# Mutating a nanobody against a TetR family regulator

A loop lysine, long and positively charged, stands out at the edge of a largely helical site on the target, a TetR family transcriptional regulator from Burkholderiaceae. The binder is a nanobody. None of these designs has been made or assayed, so all structures and binding effects are predictions.

Target sequence: MKTYNPESAPEPEAWLELDEQERIVLVEAWHRAAHIKLPNVTAHAAFHTIVENQIALNLEPVVRAMHRLTTAGLTRHDAIHAIASVVAEHVFDVLNTGKRDDTDASQARYLAAVERLTAATWRESGD

Starting nanobody: EVQLQASGGGLVQPGGSLRLSCAASGITSDGIILSWYRQAPGKQREVVATIIFKDFTNYQDSVEGRFTISRDMAKNTVYLQMNSLKPEDTAVYFCNAFRTNGYFADYWGQGTQVTVSS

The two are predicted to dock like this:
Amino acid sequence: MKTYNPESAPEPEAWLELDEQERIVLVEAWHRAAHIKLPNVTAHAAFHTIVENQIALNLEPVVRAMHRLTTAGLTRHDAIHAIASVVAEHVFDVLNTGKRDDTDASQARYLAAVERLTAATWRESGD
Amino acid sequence: EVQLQASGGGLVQPGGSLRLSCAASGITSDGIILSWYRQAPGKQREVVATIIFKDFTNYQDSVEGRFTISRDMAKNTVYLQMNSLKPEDTAVYFCNAFRTNGYFADYWGQGTQVTVSS
């Protein structure tokens, strides 16, 4: 895979054959080429990449959220960013609480937050 | 099996320096977030420094400017350079790997004691 465009889903097997650093570089390069101004483009690209990984792995709550959000009128890119905001919130919550939760419980909370995400909640949050 | 082998703790005078390291095995070096935590007697464990990706770092306010987290991707090793150490930095330090490239999972290393005392 030589280029990346968030509006065109990457082939799952080709995406998963890249290492994580290669994926993040592709996503970052797209944001820079699209002239999207971000406070921290590298961190943004990292969370964006996590969502693409989960889509490629067919993680069902994430796949359902992508369908729900795009059917509600978000571009594929905006749908990824909506889910990425949930990922970022979850990751920083886990890191800041000292990681005392069971991993399965933590994963269940993340997936539940993804299932609650709608286009309306995303637009209202301003994330 | 994932293993995190931490080392580098010790006794040091105020103003001194220590370098902690933690080698990870059984897990790939990409798709993880690496962190150092510390726990002082009678206190809850708290995050000290985190490195996401190759070089995106975040620090607790009390250590920013004094501590530096870094990683060697080839060795799958995370470091914490601790300079200008103060008595309040005395704690057991733990390394952590948080996998993010699929289902989330975290792994802990054994703690290493850091004591800052005159």

Numbering is sequential along each chain, without an antibody scheme, and all mutations are in the binder. Initially, its CDR1 lies against target E20, its CDR2 near I24 and A43, and its CDR3 across I50, H90 and V91. Several binder residues surround the lysine, K99.

## Trial 1: I33H and Y103D

The predicted effect of I33H with Y103D on binding is strongly detrimental. Originally, I33 in CDR1 grazes target V91 and L95, and Y103 in CDR3 rests on L59 and Q107. Both replacements bring polar groups toward nonpolar surface, but the variant has no reliable pose to test that explanation.

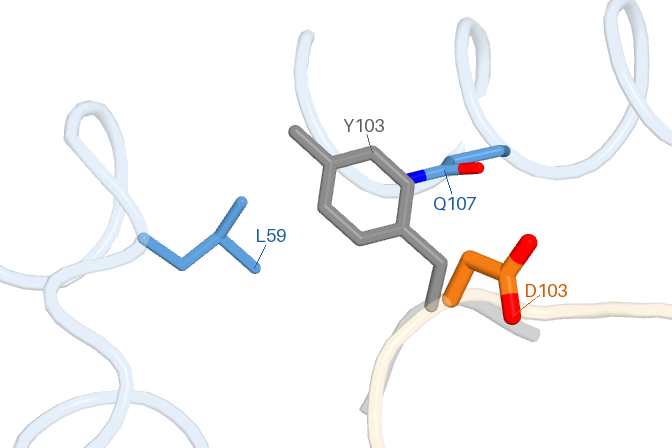
Y103D near target L59 and Q107, with the old side chain gray, the new one orange and target residues blue. Dashes in these pictures mark polar contacts in a single prediction; the discussion ignores those that don't recur across predictions.

## Trial 2: G31N and N96Q

The G31N, N96Q variant is predicted to bind about as well as the starting design. Position 31 gives up a marginal contact with target E20. In CDR3, Q96 loses the hydrogen bond to target K99, and framework Y37 and W108 also leave that lysine, suggesting it contributes little. Neither mutation is kept.

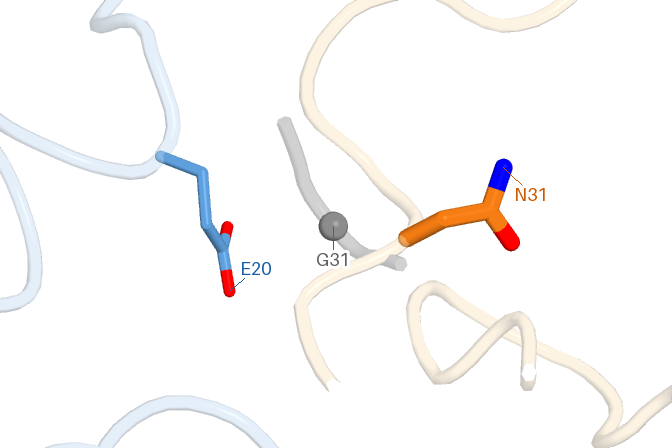
G31N beside target E20.

## Trial 3: F56D and D106Q

Computationally, the binder carrying F56D and D106Q compares favorably with the starting design. In CDR2, D56 replaces ring packing on target N40 and A43 with a hydrogen bond to N40, whose amide suits a carboxylate. In CDR3, Q106 lies on target V94 instead of K99, and binder N96 loses its bond to that lysine. Either mutation could be responsible, and both are carried forward.

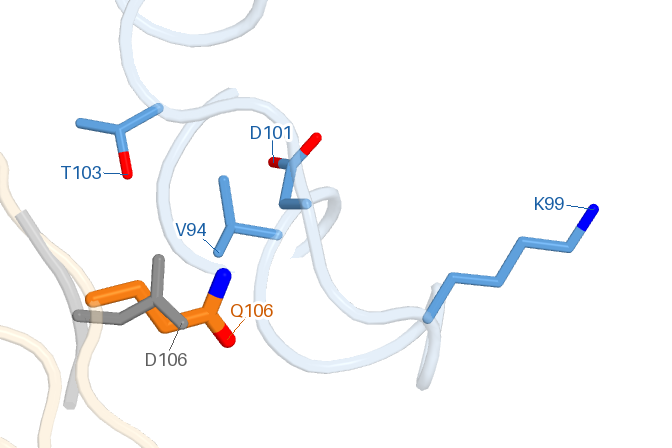
D106Q with target V94, K99, D101 and T103.

## Trial 4: F104M

F104M probably lowers predicted affinity relative to the best design so far. F104 in CDR3 packs against target I50, H90 and Y110. Methionine keeps the latter two and adds a backbone hydrogen bond to Q107, but loses I50. A flexible chain may fit this partly aromatic surface less well than a ring.

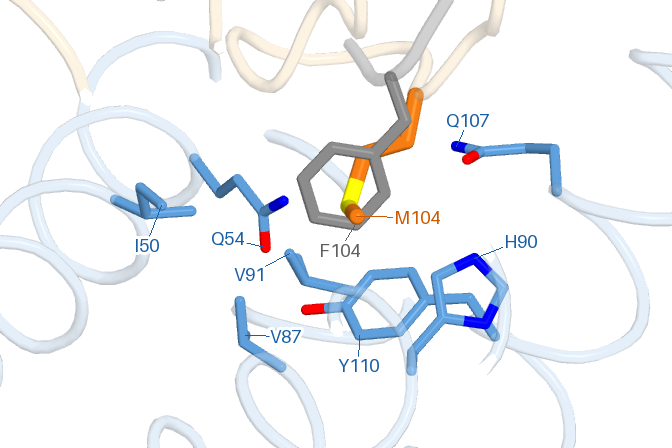
F104M among target I50, H90, Q107 and Y110.

## Trial 5: T100N, G102A and Y103W

With T100N, G102A and Y103W in CDR3, the binder is expected to hold the target less strongly. N100 retains target I50 and adds a hydrogen bond to E20. A102 moves a backbone bond from Q54 to Q107, and W103 trades L59 for Q107. The pose shifts and binder D30 leaves target E20, so no single cause stands out.

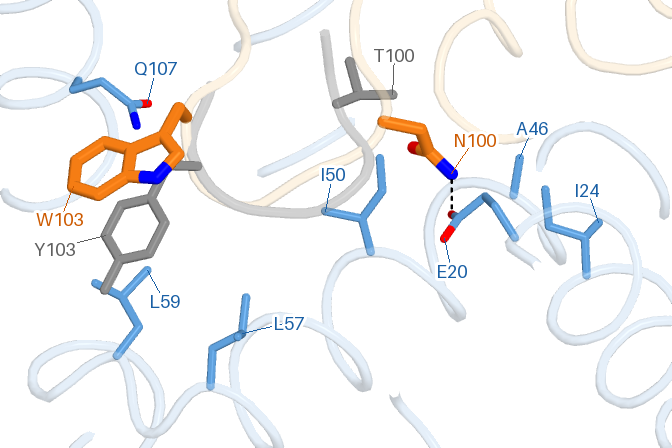
T100N and Y103W with target E20, I50, L59 and Q107.

## Trial 6: F53Y, F98Q and F104D

The F53Y, F98Q, F104D variant is predicted to associate far less readily, and no dependable pose emerges. Beforehand, F53 touches target A46, F98 covers V91 and V94, and F104 contacts I50, H90 and Y110. Burying an amide and a charge in place of the two CDR3 rings is plausibly costly, although neither is isolated.

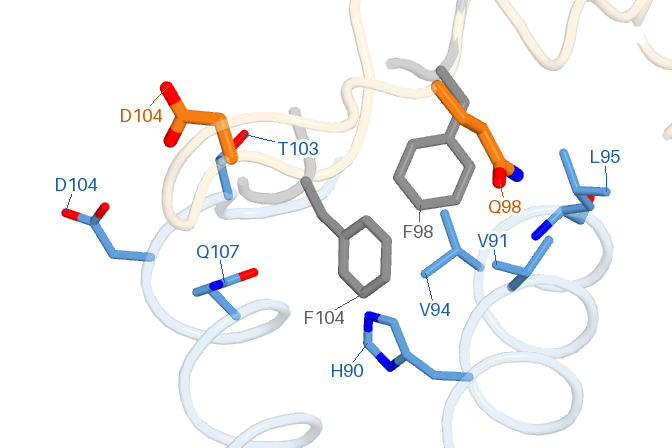
F104D and F98Q, laid onto the earlier design's pose, near target H90, V91, V94 and D104.

## Trial 7: G31K, T50L and F53Y

Together, G31K, T50L and F53Y have a detrimental effect on modelled binding. K31 finds no stable partner. In CDR2, L50 reaches target F92 where threonine only brushed L95, and Y53 moves from A46 to Q21, I24 and T42. Binder D30 loses its bond to target E20 and Y37 its packing on L95, but the cause remains unclear.

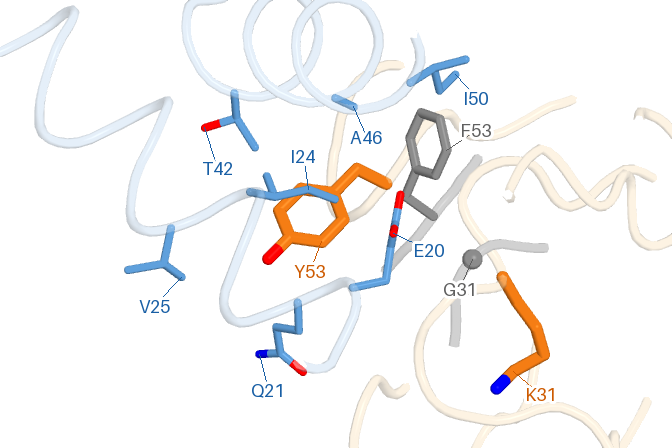
F53Y and G31K with target E20, Q21, I24 and T42.

## Trial 8: I33A and Y103R

Against the best design so far, the I33A, Y103R variant is predicted to bind more weakly. R103 exchanges target L59 for a salt bridge with D104 and packing on Q107. A33 hardly reaches target L95, on which isoleucine packed. Lost hydrophobic contact may outweigh the new charge pair.

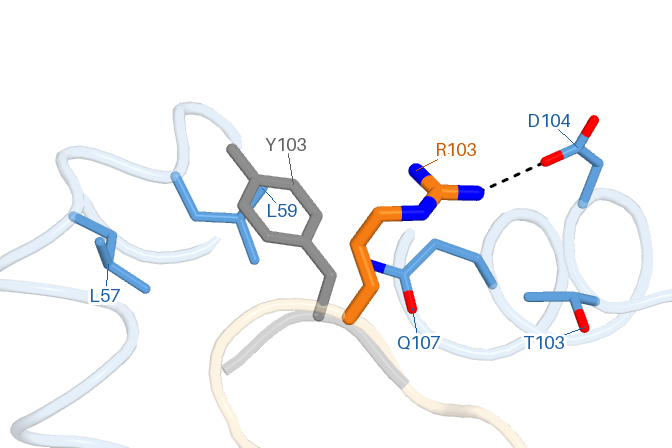
Y103R with target L59, D104 and Q107.

## Trial 9: F104T

Computationally, the binder carrying F104T binds less favorably. Threonine keeps target H90 and hydrogen bonds to Q107 through both backbone and side chain, but loses I50 and Y110. As with methionine, added hydrogen bonding apparently cannot replace the ring.

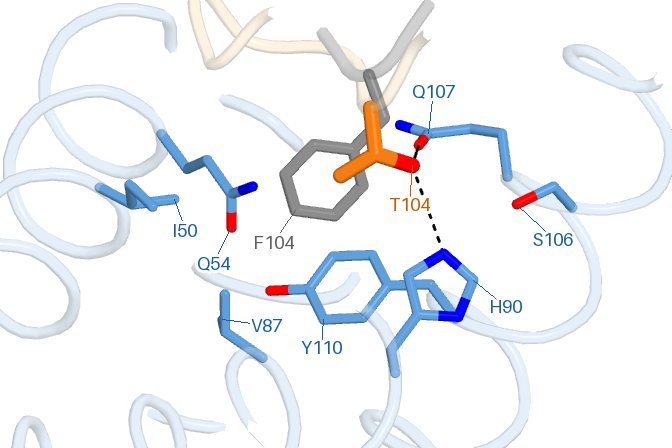
F104T among target I50, H90, Q107 and Y110.

## Trial 10: Y103R and A105T

Y103R with A105T probably makes no real difference to predicted affinity. R103 again swaps target L59 for a salt bridge with D104, while CDR3 position 105 only skims target T103 with either side chain. Binder N101 and G102 lose backbone hydrogen bonds, perhaps offsetting any gain. Neither mutation is kept.

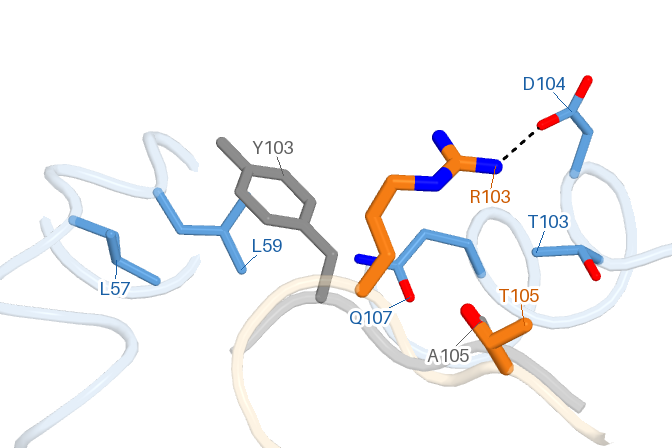
Y103R and A105T near target L59, T103 and D104.

## Trial 11: D30I, F98L and T100V

With D30I, F98L and T100V, the binder is expected to bind more strongly. In CDR1, I30 gives up hydrogen bonds to the backbone of target E20 and Q21, but removes a negative charge near D19. L98 adds target L95 to V91 and V94, and V100 meets I50 without threonine's hydroxyl. The pose shifts, bringing binder I32 onto target E20 and I24. Less repulsion and better nonpolar packing may both contribute, and all three mutations are carried forward.

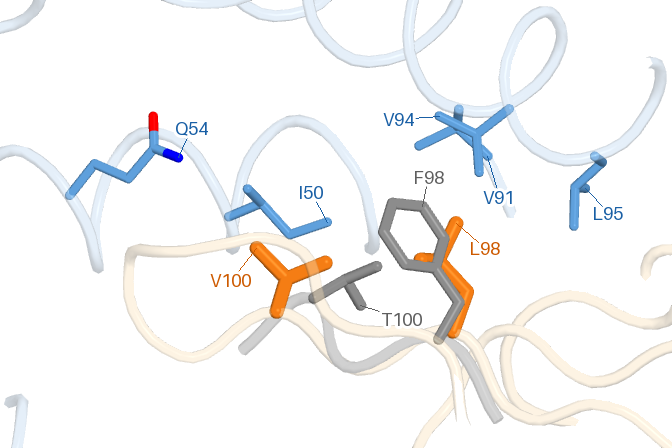
F98L and T100V with target I50, V91, V94 and L95.

## Trial 12: G102I

The G102I variant is predicted to associate more readily than the best design so far. Glycine offers only a backbone hydrogen bond to target Q54. Isoleucine packs on L57 and L59 and bonds through its backbone to Q107, while binder N101 takes over Q54. Covering the two leucines probably explains the gain, and G102I is kept.

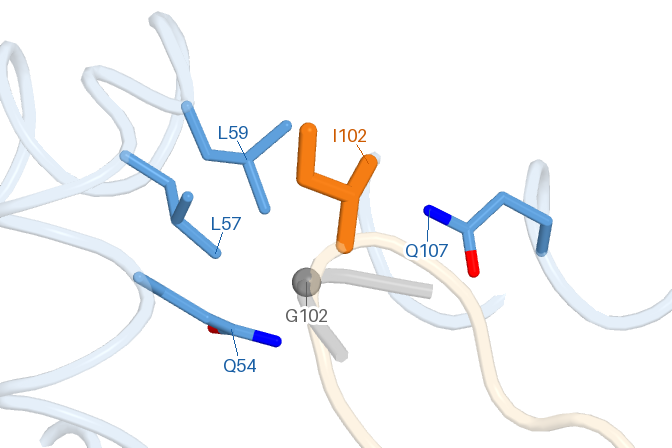
G102I with target Q54, L57, L59 and Q107.

## Trial 13: K54N

The computed effect of K54N on binding is detrimental. K54 in CDR2 forms a salt bridge with target E28, while the shorter, neutral asparagine merely grazes T42. The bridge appears to be worth more than any repulsion from nearby target R32.

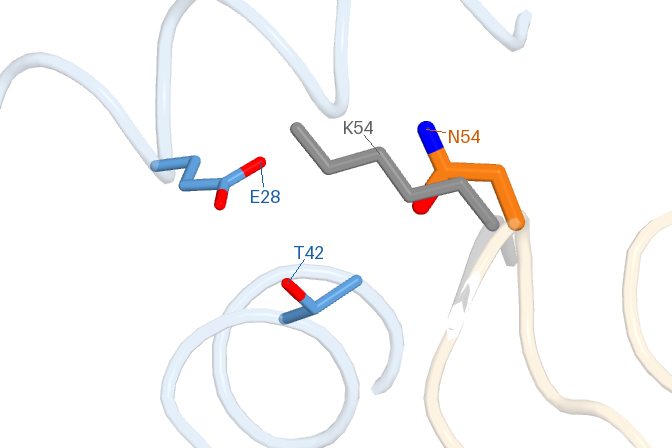
K54N with target E28 and T42.

## Trial 14: F53Y

The F53Y variant and the best design so far are predicted to bind about equally. The ring keeps target I24 and T42 but loses Q21, and F53 is retained. This tolerance points to the accompanying mutations in trials 6 and 7, although the background has since changed.

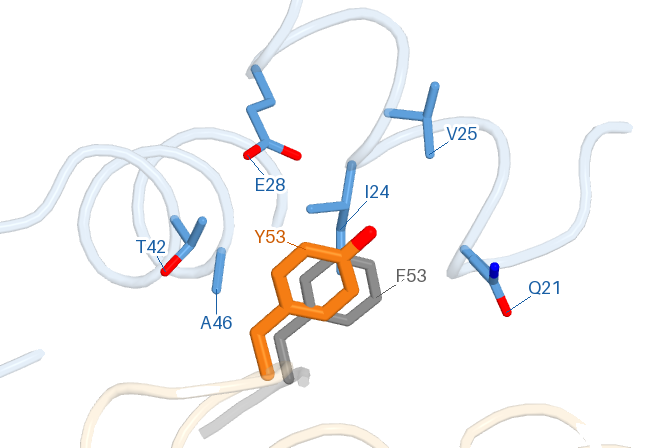
F53Y with target Q21, I24 and T42.

## Trial 15: Y103R

Computationally, the binder carrying Y103R alone performs comparably to the best design so far. Arginine keeps the packing on target Q107 and adds a salt bridge to D104 and a hydrogen bond to the T103 backbone. The cost of shedding water may cancel these gains, and Y103 stays. The result casts suspicion on I33A in trial 8, albeit on a different background.

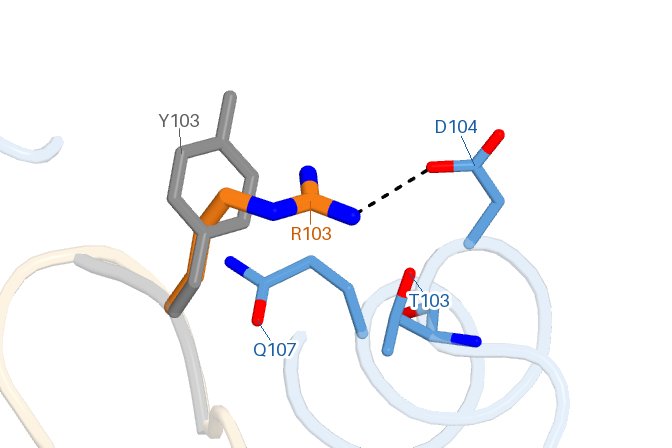
Y103R with target T103, D104 and Q107.

## Trial 16: A105T

A105T alone probably leaves predicted affinity unchanged. Neither side chain makes a lasting contact with the target, and A105 stays.

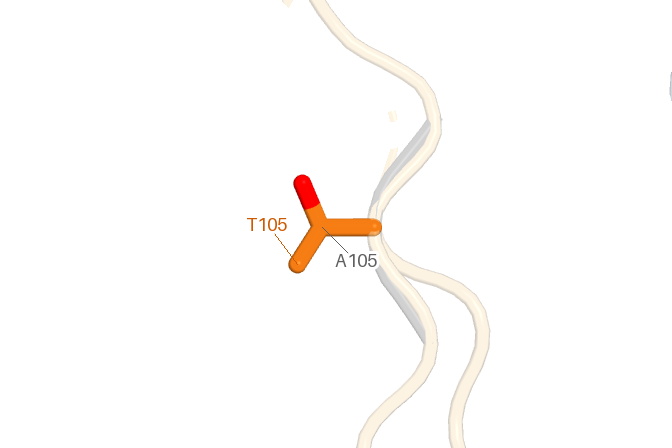
A105T, with no target residue close enough to be drawn.

## The resulting design

The best design overall comes from trial 12 and carries D30I, F56D, F98L, T100V, G102I and D106Q. Its interface is modelled with confidence, and it is predicted to bind far better than the starting nanobody.

Final nanobody: EVQLQASGGGLVQPGGSLRLSCAASGITSIGIILSWYRQAPGKQREVVATIIFKDDTNYQDSVEGRFTISRDMAKNTVYLQMNSLKPEDTAVYFCNALRVNIYFAQYWGQGTQVTVSS

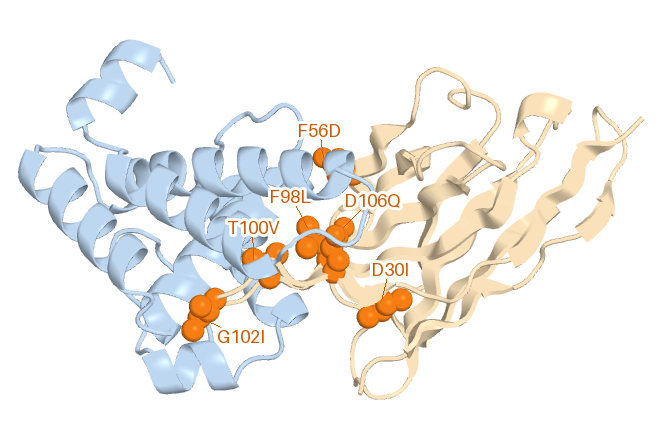
The final complex, with the target pale blue, the binder pale orange and side chains that differ from the start as orange spheres.

## What this target wants from a binder

The predictions favor a largely hydrophobic CDR3. The clearest evidence supports phenylalanine at binder position 104, against target V87, H90, V91 and Y110, and isoleucine at 102, against L57 and L59. Leucine at 98 over target V91, V94 and L95 and valine at 100 on I50 also fit, but are tested only in combination.

In CDR2, the predictions favor lysine at 54 opposite target E28 and accept either phenylalanine or tyrosine at 53. Aspartate at 56 beside target N40, glutamine at 106 on V94 and an uncharged residue at 30 all belong to combinations with improved predicted binding.

They disfavor replacing the ring at 104 or removing the charge at 54 and, less certainly, shrinking I33 or placing polar residues at 33 and 98. Contacts with target K99, a salt bridge to D104 and threonine at binder position 105 offer little predicted benefit.